# Side-chain replacements in an antibody Fv against a DUF306 protein

The target was a DUF306 domain-containing protein from Cellulomonas.

Target sequence: MLRLVGRWRVDVRTATPPPADDATSSEPPRTASLTFEGDGQVFGTGGVNRLRGTWSVDGDTLTFGPVASTLMAGPTAAMHQEAELLRLLHEPLELRAPDGSPVTVLEPLAAPAGPTDDGAAARVELVAATGERLTLTRED

Starting Fv, numbered sequentially along each chain: VH: QVQLVQSGAEVKKPGSSVKVSCKASGGTFSNQFIHWVRQAPGQGLEWIGRIIPFNGNTNYNQKFKGRATITADKSTSTAYMELSSLRSEDTAVYYCARKDTPANSIFAYWGQGTLVTVSS VL: QIQLTQSPSSLSASVGDRVTITCSASSSVSYMYWYQQKPGKAPKAWIYYTNKLASGVPSRFSGSGSGTDYTLTISSLQPEDFATYYCQQLSSTHLTFGGGTKVEIK

All structures and binding outcomes described here were computed, and none was measured experimentally.

## 1. Heavy-chain Gln32→Arg and Arg50→Leu

Together, heavy-chain Gln32→Arg in CDR-H1 and Arg50→Leu in CDR-H2 were predicted to be strongly deleterious. Gln32 had only grazed target Ser56, and Arg50 target Asp58 and Thr61, yet the mutant could not be placed reliably. Removing a positive charge near Asp58 may have contributed, although the replacements were not separated. The starting Fv remained the working design.

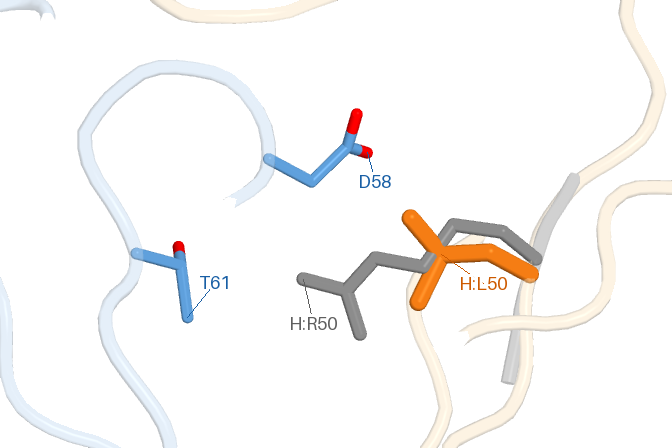
Heavy-chain Arg50→Leu overlaid on the starting pose, with the old side chain gray, the new one orange, and target Asp58 and Thr61 blue. Here and below, any dashes link polar atoms that lie close in one sampled model; the discussion ignores those that don't recur across predictions.

## 2. Light-chain Thr93→Ser

Light-chain Thr93→Ser in CDR-L3 was predicted to be beneficial, and this mutant became the working design. Threonine had brushed target Asp60; serine, which keeps the hydroxyl without the methyl group, lightly touched both Asp60 and Thr61. Elsewhere, packing was lost at target Trp55 and Leu106, so the contacts did not explain the gain.

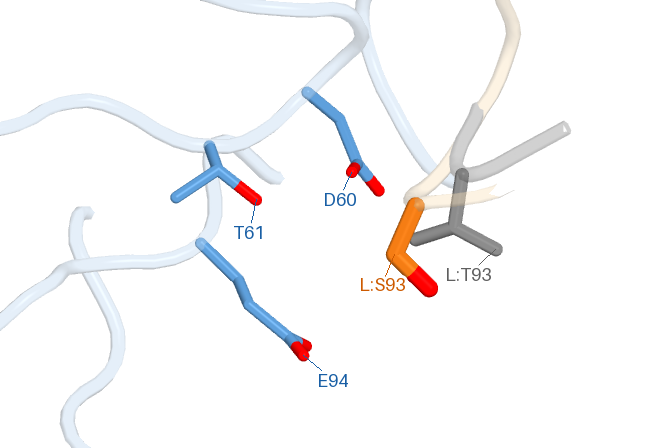
Light-chain Thr93→Ser with target Asp60, Thr61 and Glu94.

## 3. Heavy-chain Asn31→Tyr

A strongly deleterious effect was predicted for heavy-chain Asn31→Tyr in CDR-H1. Asparagine had hydrogen-bonded to target Thr54 and rested against Gly65, whereas the mutant had no dependable binding mode. The aromatic ring was perhaps too large for a site that accommodated a small amide.

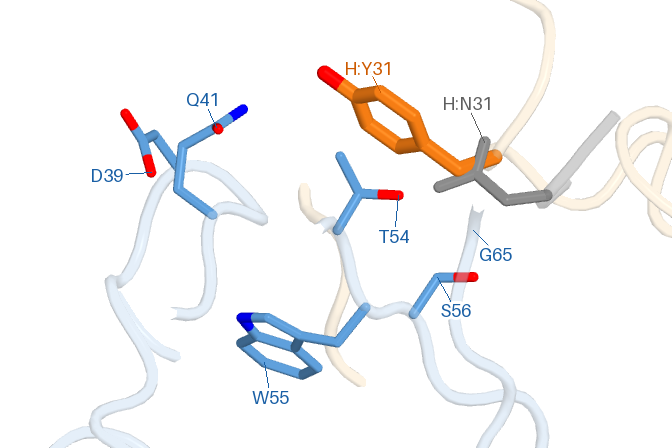
Heavy-chain Asn31→Tyr with target Thr54, Trp55, Ser56 and Gly65.

## 4. Heavy-chain Arg50→Asp and Phe54→Tyr

The mutant carrying heavy-chain Arg50→Asp and Phe54→Tyr, both in CDR-H2, was predicted to be strongly deleterious, and its placement was uncertain. Phe54 had lain against target Phe64, Gly65, Pro66 and His90, where an added hydroxyl might be costly to bury. Aspartate at position 50 might also have repelled target Asp58. Either replacement could have been responsible.

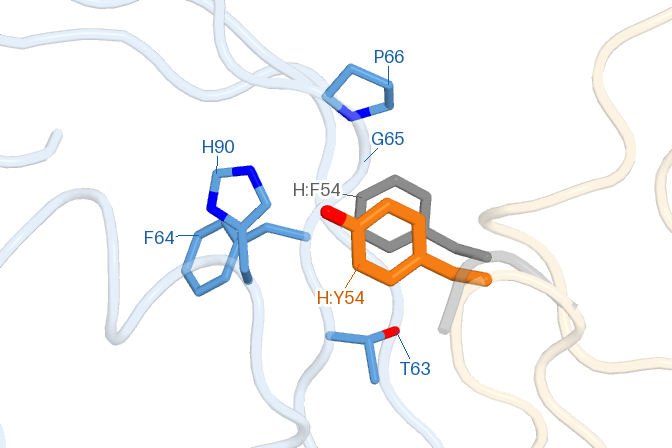
Heavy-chain Phe54→Tyr with target Phe64, Gly65, Pro66 and His90.

## 5. Heavy-chain His35→Tyr and light-chain Tyr49→His

Combining heavy-chain His35→Tyr in CDR-H1 with light-chain Tyr49→His in CDR-L2 was predicted to be severely deleterious. Each original residue had hydrogen-bonded to a target acid, His35 to Asp58 and Tyr49 to Glu107. No convincing complex emerged, possibly because one side chain had become too long for its bond or the other too short.

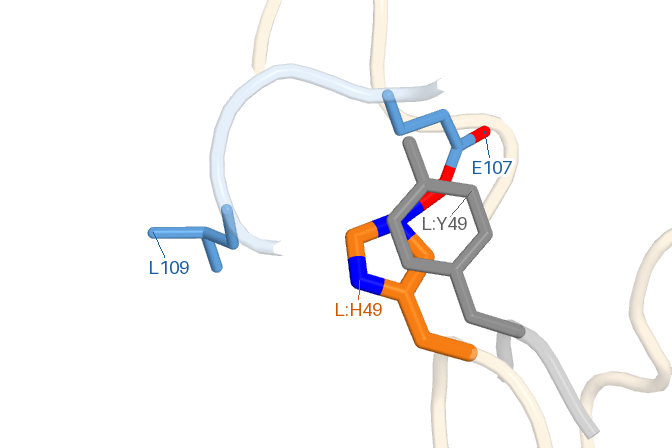
Light-chain Tyr49→His with target Glu107 and Leu109.

## 6. Heavy-chain Arg50→Gln and Ala103→Leu

Heavy-chain Arg50→Gln in CDR-H2, paired with Ala103→Leu in CDR-H3, was predicted to be strongly deleterious. The mutant's position on the target was unresolved. Ala103 had sat against target Glu107, where leucine may have lacked room, while glutamine removed the charge near target Asp58. All three mutants lacking Arg50 fared badly, but each carried a second replacement.

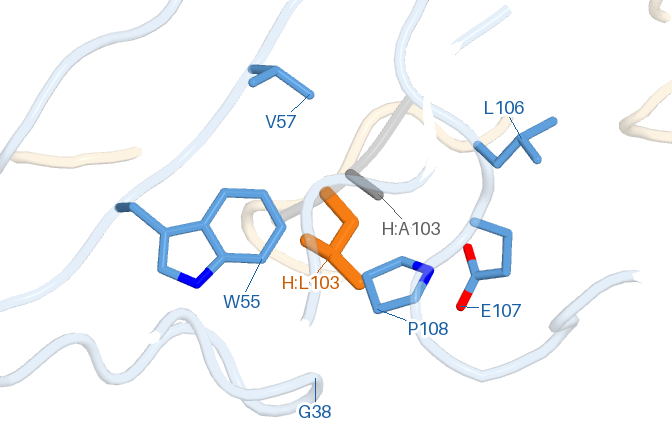
Heavy-chain Ala103→Leu overlaid on the earlier pose, with target Trp55, Val57, Glu107 and Pro108.

## 7. Heavy-chain Asn104→Ser

In CDR-H3, heavy-chain Asn104→Ser was predicted to be highly deleterious. In the working design, asparagine had contacted target Gly59 and hydrogen-bonded to its backbone. The mutant yielded no trustworthy complex, suggesting that serine, though also polar, lacked the necessary reach.

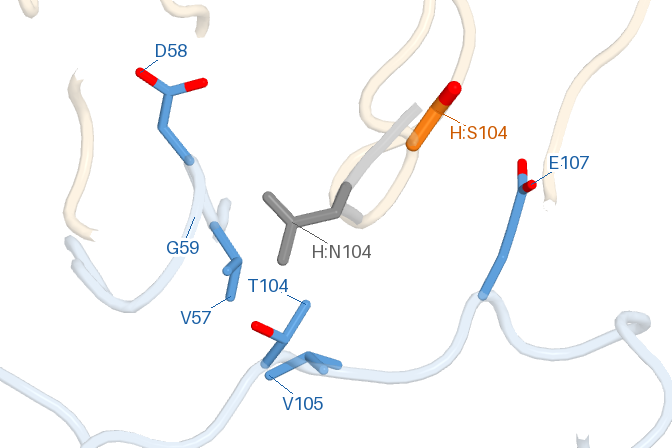
Heavy-chain Asn104→Ser with target Asp58, Gly59, Val105 and Glu107.

## 8. Heavy-chain Phe33→Arg

The CDR-H1 replacement heavy-chain Phe33→Arg was predicted to be strongly deleterious. The phenyl ring had covered target Ser56, Val57, Asp58, Thr61 and Thr63, spanning two strands. Although arginine could in principle pair with Asp58, the mutant could not be positioned with confidence. A flexible, charged side chain was probably a poor substitute for the flat ring.

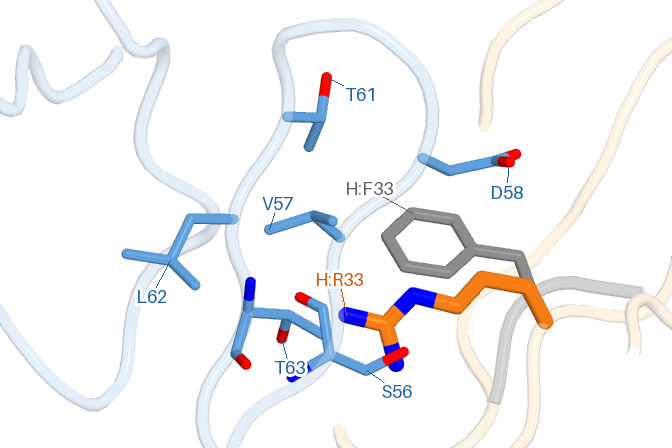
Heavy-chain Phe33→Arg overlaid on the earlier pose, with target Ser56, Val57, Asp58, Thr61 and Thr63.

## 9. Heavy-chain Asn57→Arg

Heavy-chain Asn57→Arg in CDR-H2 was predicted to be beneficial and entered the working design. Arginine preserved asparagine's contact with target Pro92 and added a salt bridge to Glu91, so its length and charge plausibly suited this acidic stretch. Elsewhere, heavy-chain Arg50 gained a hydrogen bond to the target Asp58 backbone and Ala103 regained contact with Trp55, while packing at target Thr63 and a hydrogen bond to Ser56 were lost.

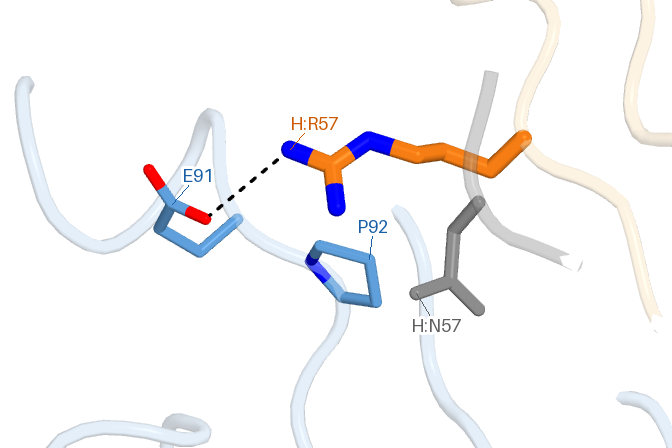
Heavy-chain Asn57→Arg with target Glu91 and Pro92.

## 10. Light-chain Leu90→Tyr

For light-chain Leu90→Tyr in CDR-L3, the predicted effect was strongly deleterious. Tyrosine retained leucine's contacts with target Asp58 and Gly59 and even hydrogen-bonded to Asp58. However, heavy-chain Arg50 lost its bond to that residue's backbone, suggesting that the bulky ring disturbed a crowded site.

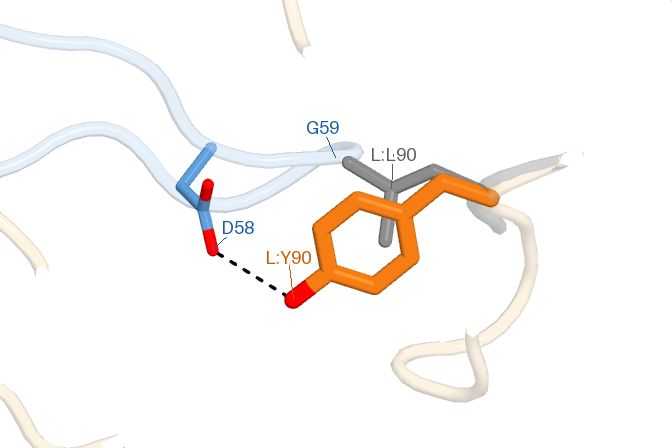
Light-chain Leu90→Tyr with target Asp58 and Gly59.

## 11. Heavy-chain Asn31→Thr and Phe33→Lys

Heavy-chain Asn31→Thr and Phe33→Lys in CDR-H1 were jointly predicted to be severely deleterious. Threonine touched target Thr54, but position 31 lost its hydrogen bonds to Thr54 and Ser56. Lysine exchanged the ring's broad packing for hydrogen bonds to target Ser56 and Thr63 and a salt bridge to Asp58. Meanwhile, heavy-chain His35 and Arg50 lost their bonds to Asp58, so the new polar contacts may have displaced more useful ones.

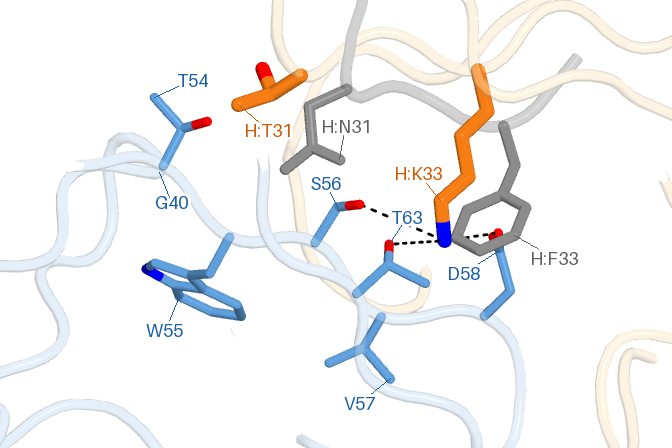
Heavy-chain Asn31→Thr and Phe33→Lys with target Thr54, Ser56, Asp58 and Thr63.

## 12. Heavy-chain Ala103→Gly and light-chain Ser92→Gly

Heavy-chain Ala103→Gly in CDR-H3 with light-chain Ser92→Gly in CDR-L3 was predicted to be neutral, leaving the working design unchanged. Position 103 gave up its packing against target Trp55 and Glu107, while position 92 went from grazing target Asp60 to a backbone-to-backbone hydrogen bond with it. The effects may have cancelled, or both may have been small.

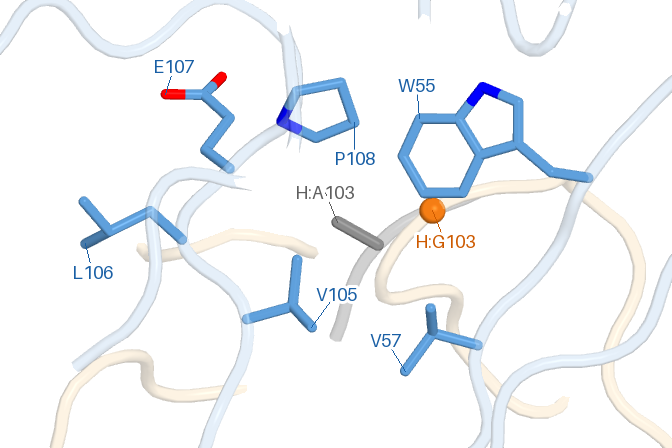
Heavy-chain Ala103→Gly with target Trp55, Val57 and Glu107.

## 13. Light-chain Leu90→Gln and Ser92→Gly

Light-chain Leu90→Gln and Ser92→Gly in CDR-L3 were predicted to be beneficial together, and both were carried forward. Glutamine kept the contact with target Gly59 and replaced nonpolar packing against Asp58 with a hydrogen bond, while Gly92 only skimmed target Gly59 and Asp60. Heavy-chain Ala103 also gained contact with target Pro108, and light-chain Ser30 with target Met1 and Thr104. Glutamine may have offered Asp58 a partner without tyrosine's bulk, although neither replacement was tested alone.

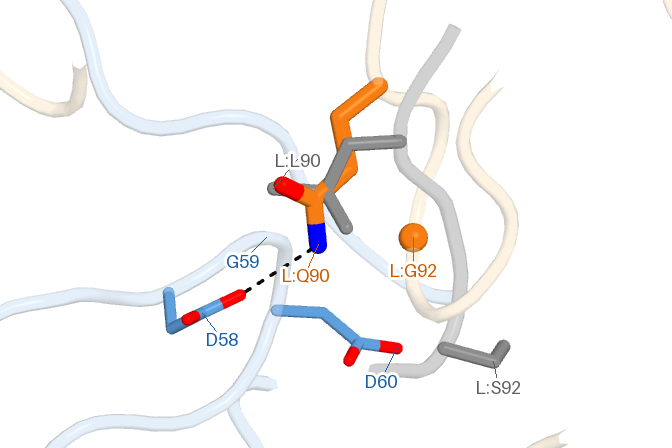
Light-chain Leu90→Gln and Ser92→Gly with target Asp58, Gly59 and Asp60.

## 14. Heavy-chain Phe33→Asn

Heavy-chain Phe33→Asn in CDR-H1 was predicted to be strongly deleterious. The ring had rested on target Asp58 and Thr61; asparagine hydrogen-bonded to Asp58 but no longer covered Thr61, and heavy-chain Asn31 lost its backbone bond to target Thr63. Like the arginine and lysine mutants, this suggested that polar contacts could not replace the ring's surface.

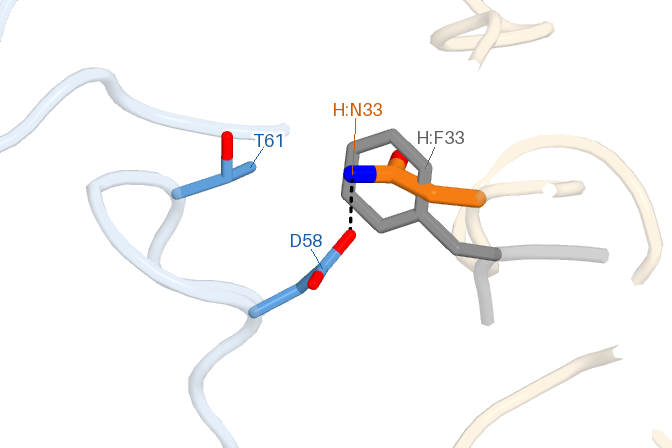
Heavy-chain Phe33→Asn with target Asp58 and Thr61.

## 15. Heavy-chain Phe107→Leu

Heavy-chain Phe107→Leu in CDR-H3 was predicted to be neutral and was not retained. Neither side chain made persistent contact with the target. Contacts elsewhere shifted in both directions, consistent with a tolerated hydrophobic exchange away from the binding surface.

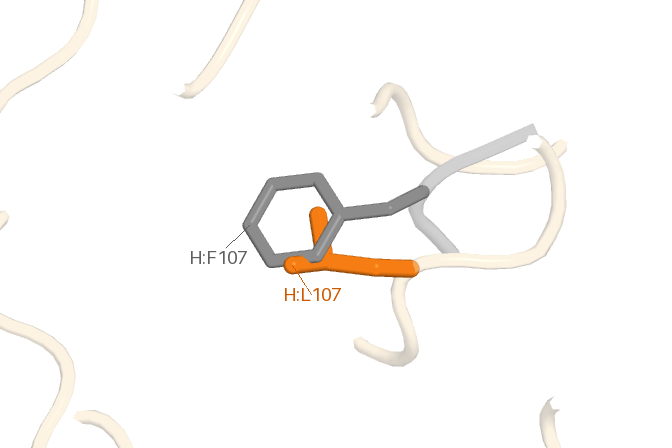
Heavy-chain Phe107→Leu, with no target residue near enough to be drawn.

## The resulting design and the target's preferences

The best design was mutant 13, combining heavy-chain Asn57→Arg with light-chain Leu90→Gln, Ser92→Gly and Thr93→Ser. It was predicted to be far better than the starting Fv, although its interface was modelled with only moderate confidence.

Final sequence: VH: QVQLVQSGAEVKKPGSSVKVSCKASGGTFSNQFIHWVRQAPGQGLEWIGRIIPFNGRTNYNQKFKGRATITADKSTSTAYMELSSLRSEDTAVYYCARKDTPANSIFAYWGQGTLVTVSS VL: QIQLTQSPSSLSASVGDRVTITCSASSSVSYMYWYQQKPGKAPKAWIYYTNKLASGVPSRFSGSGSGTDYTLTISSLQPEDFATYYCQQQSGSHLTFGGGTKVEIK

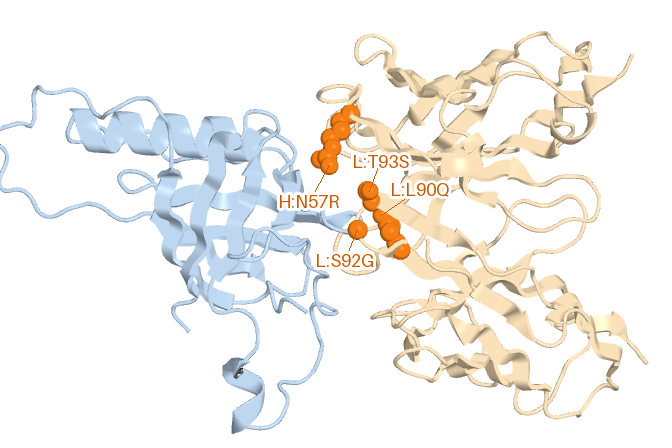
The final complex, with the target pale blue, the binder pale orange and side chains differing from the start as orange spheres.

The predictions favored a binder centered on target Asp58. In the final model, this acid formed salt bridges with heavy-chain Arg50 and Lys99 and hydrogen bonds with heavy-chain His35 and light-chain Gln90, while the aromatic heavy-chain Phe33 lay against it. On one flank, hydrophobic heavy-chain Ile52 and Phe54 met the target loop around Pro92, and a long, basic residue was favored at heavy-chain 57, whose partner had shifted from target Glu91 to Glu94. On the other, compact heavy-chain Pro102 and Ala103 met target Trp55 and Pro108, and light-chain Tyr31, Tyr49 and Lys52 surrounded target Glu107.

The predictions also favored keeping asparagine at heavy-chain 31 and 104 and using small residues at light-chain 92 and 93. They disfavored polar or charged replacements of heavy-chain Phe33, tyrosine at heavy-chain 31 or light-chain 90 and, less certainly, loss of heavy-chain Arg50. An added hydrogen bond to Asp58 was not enough when neighboring contacts were lost.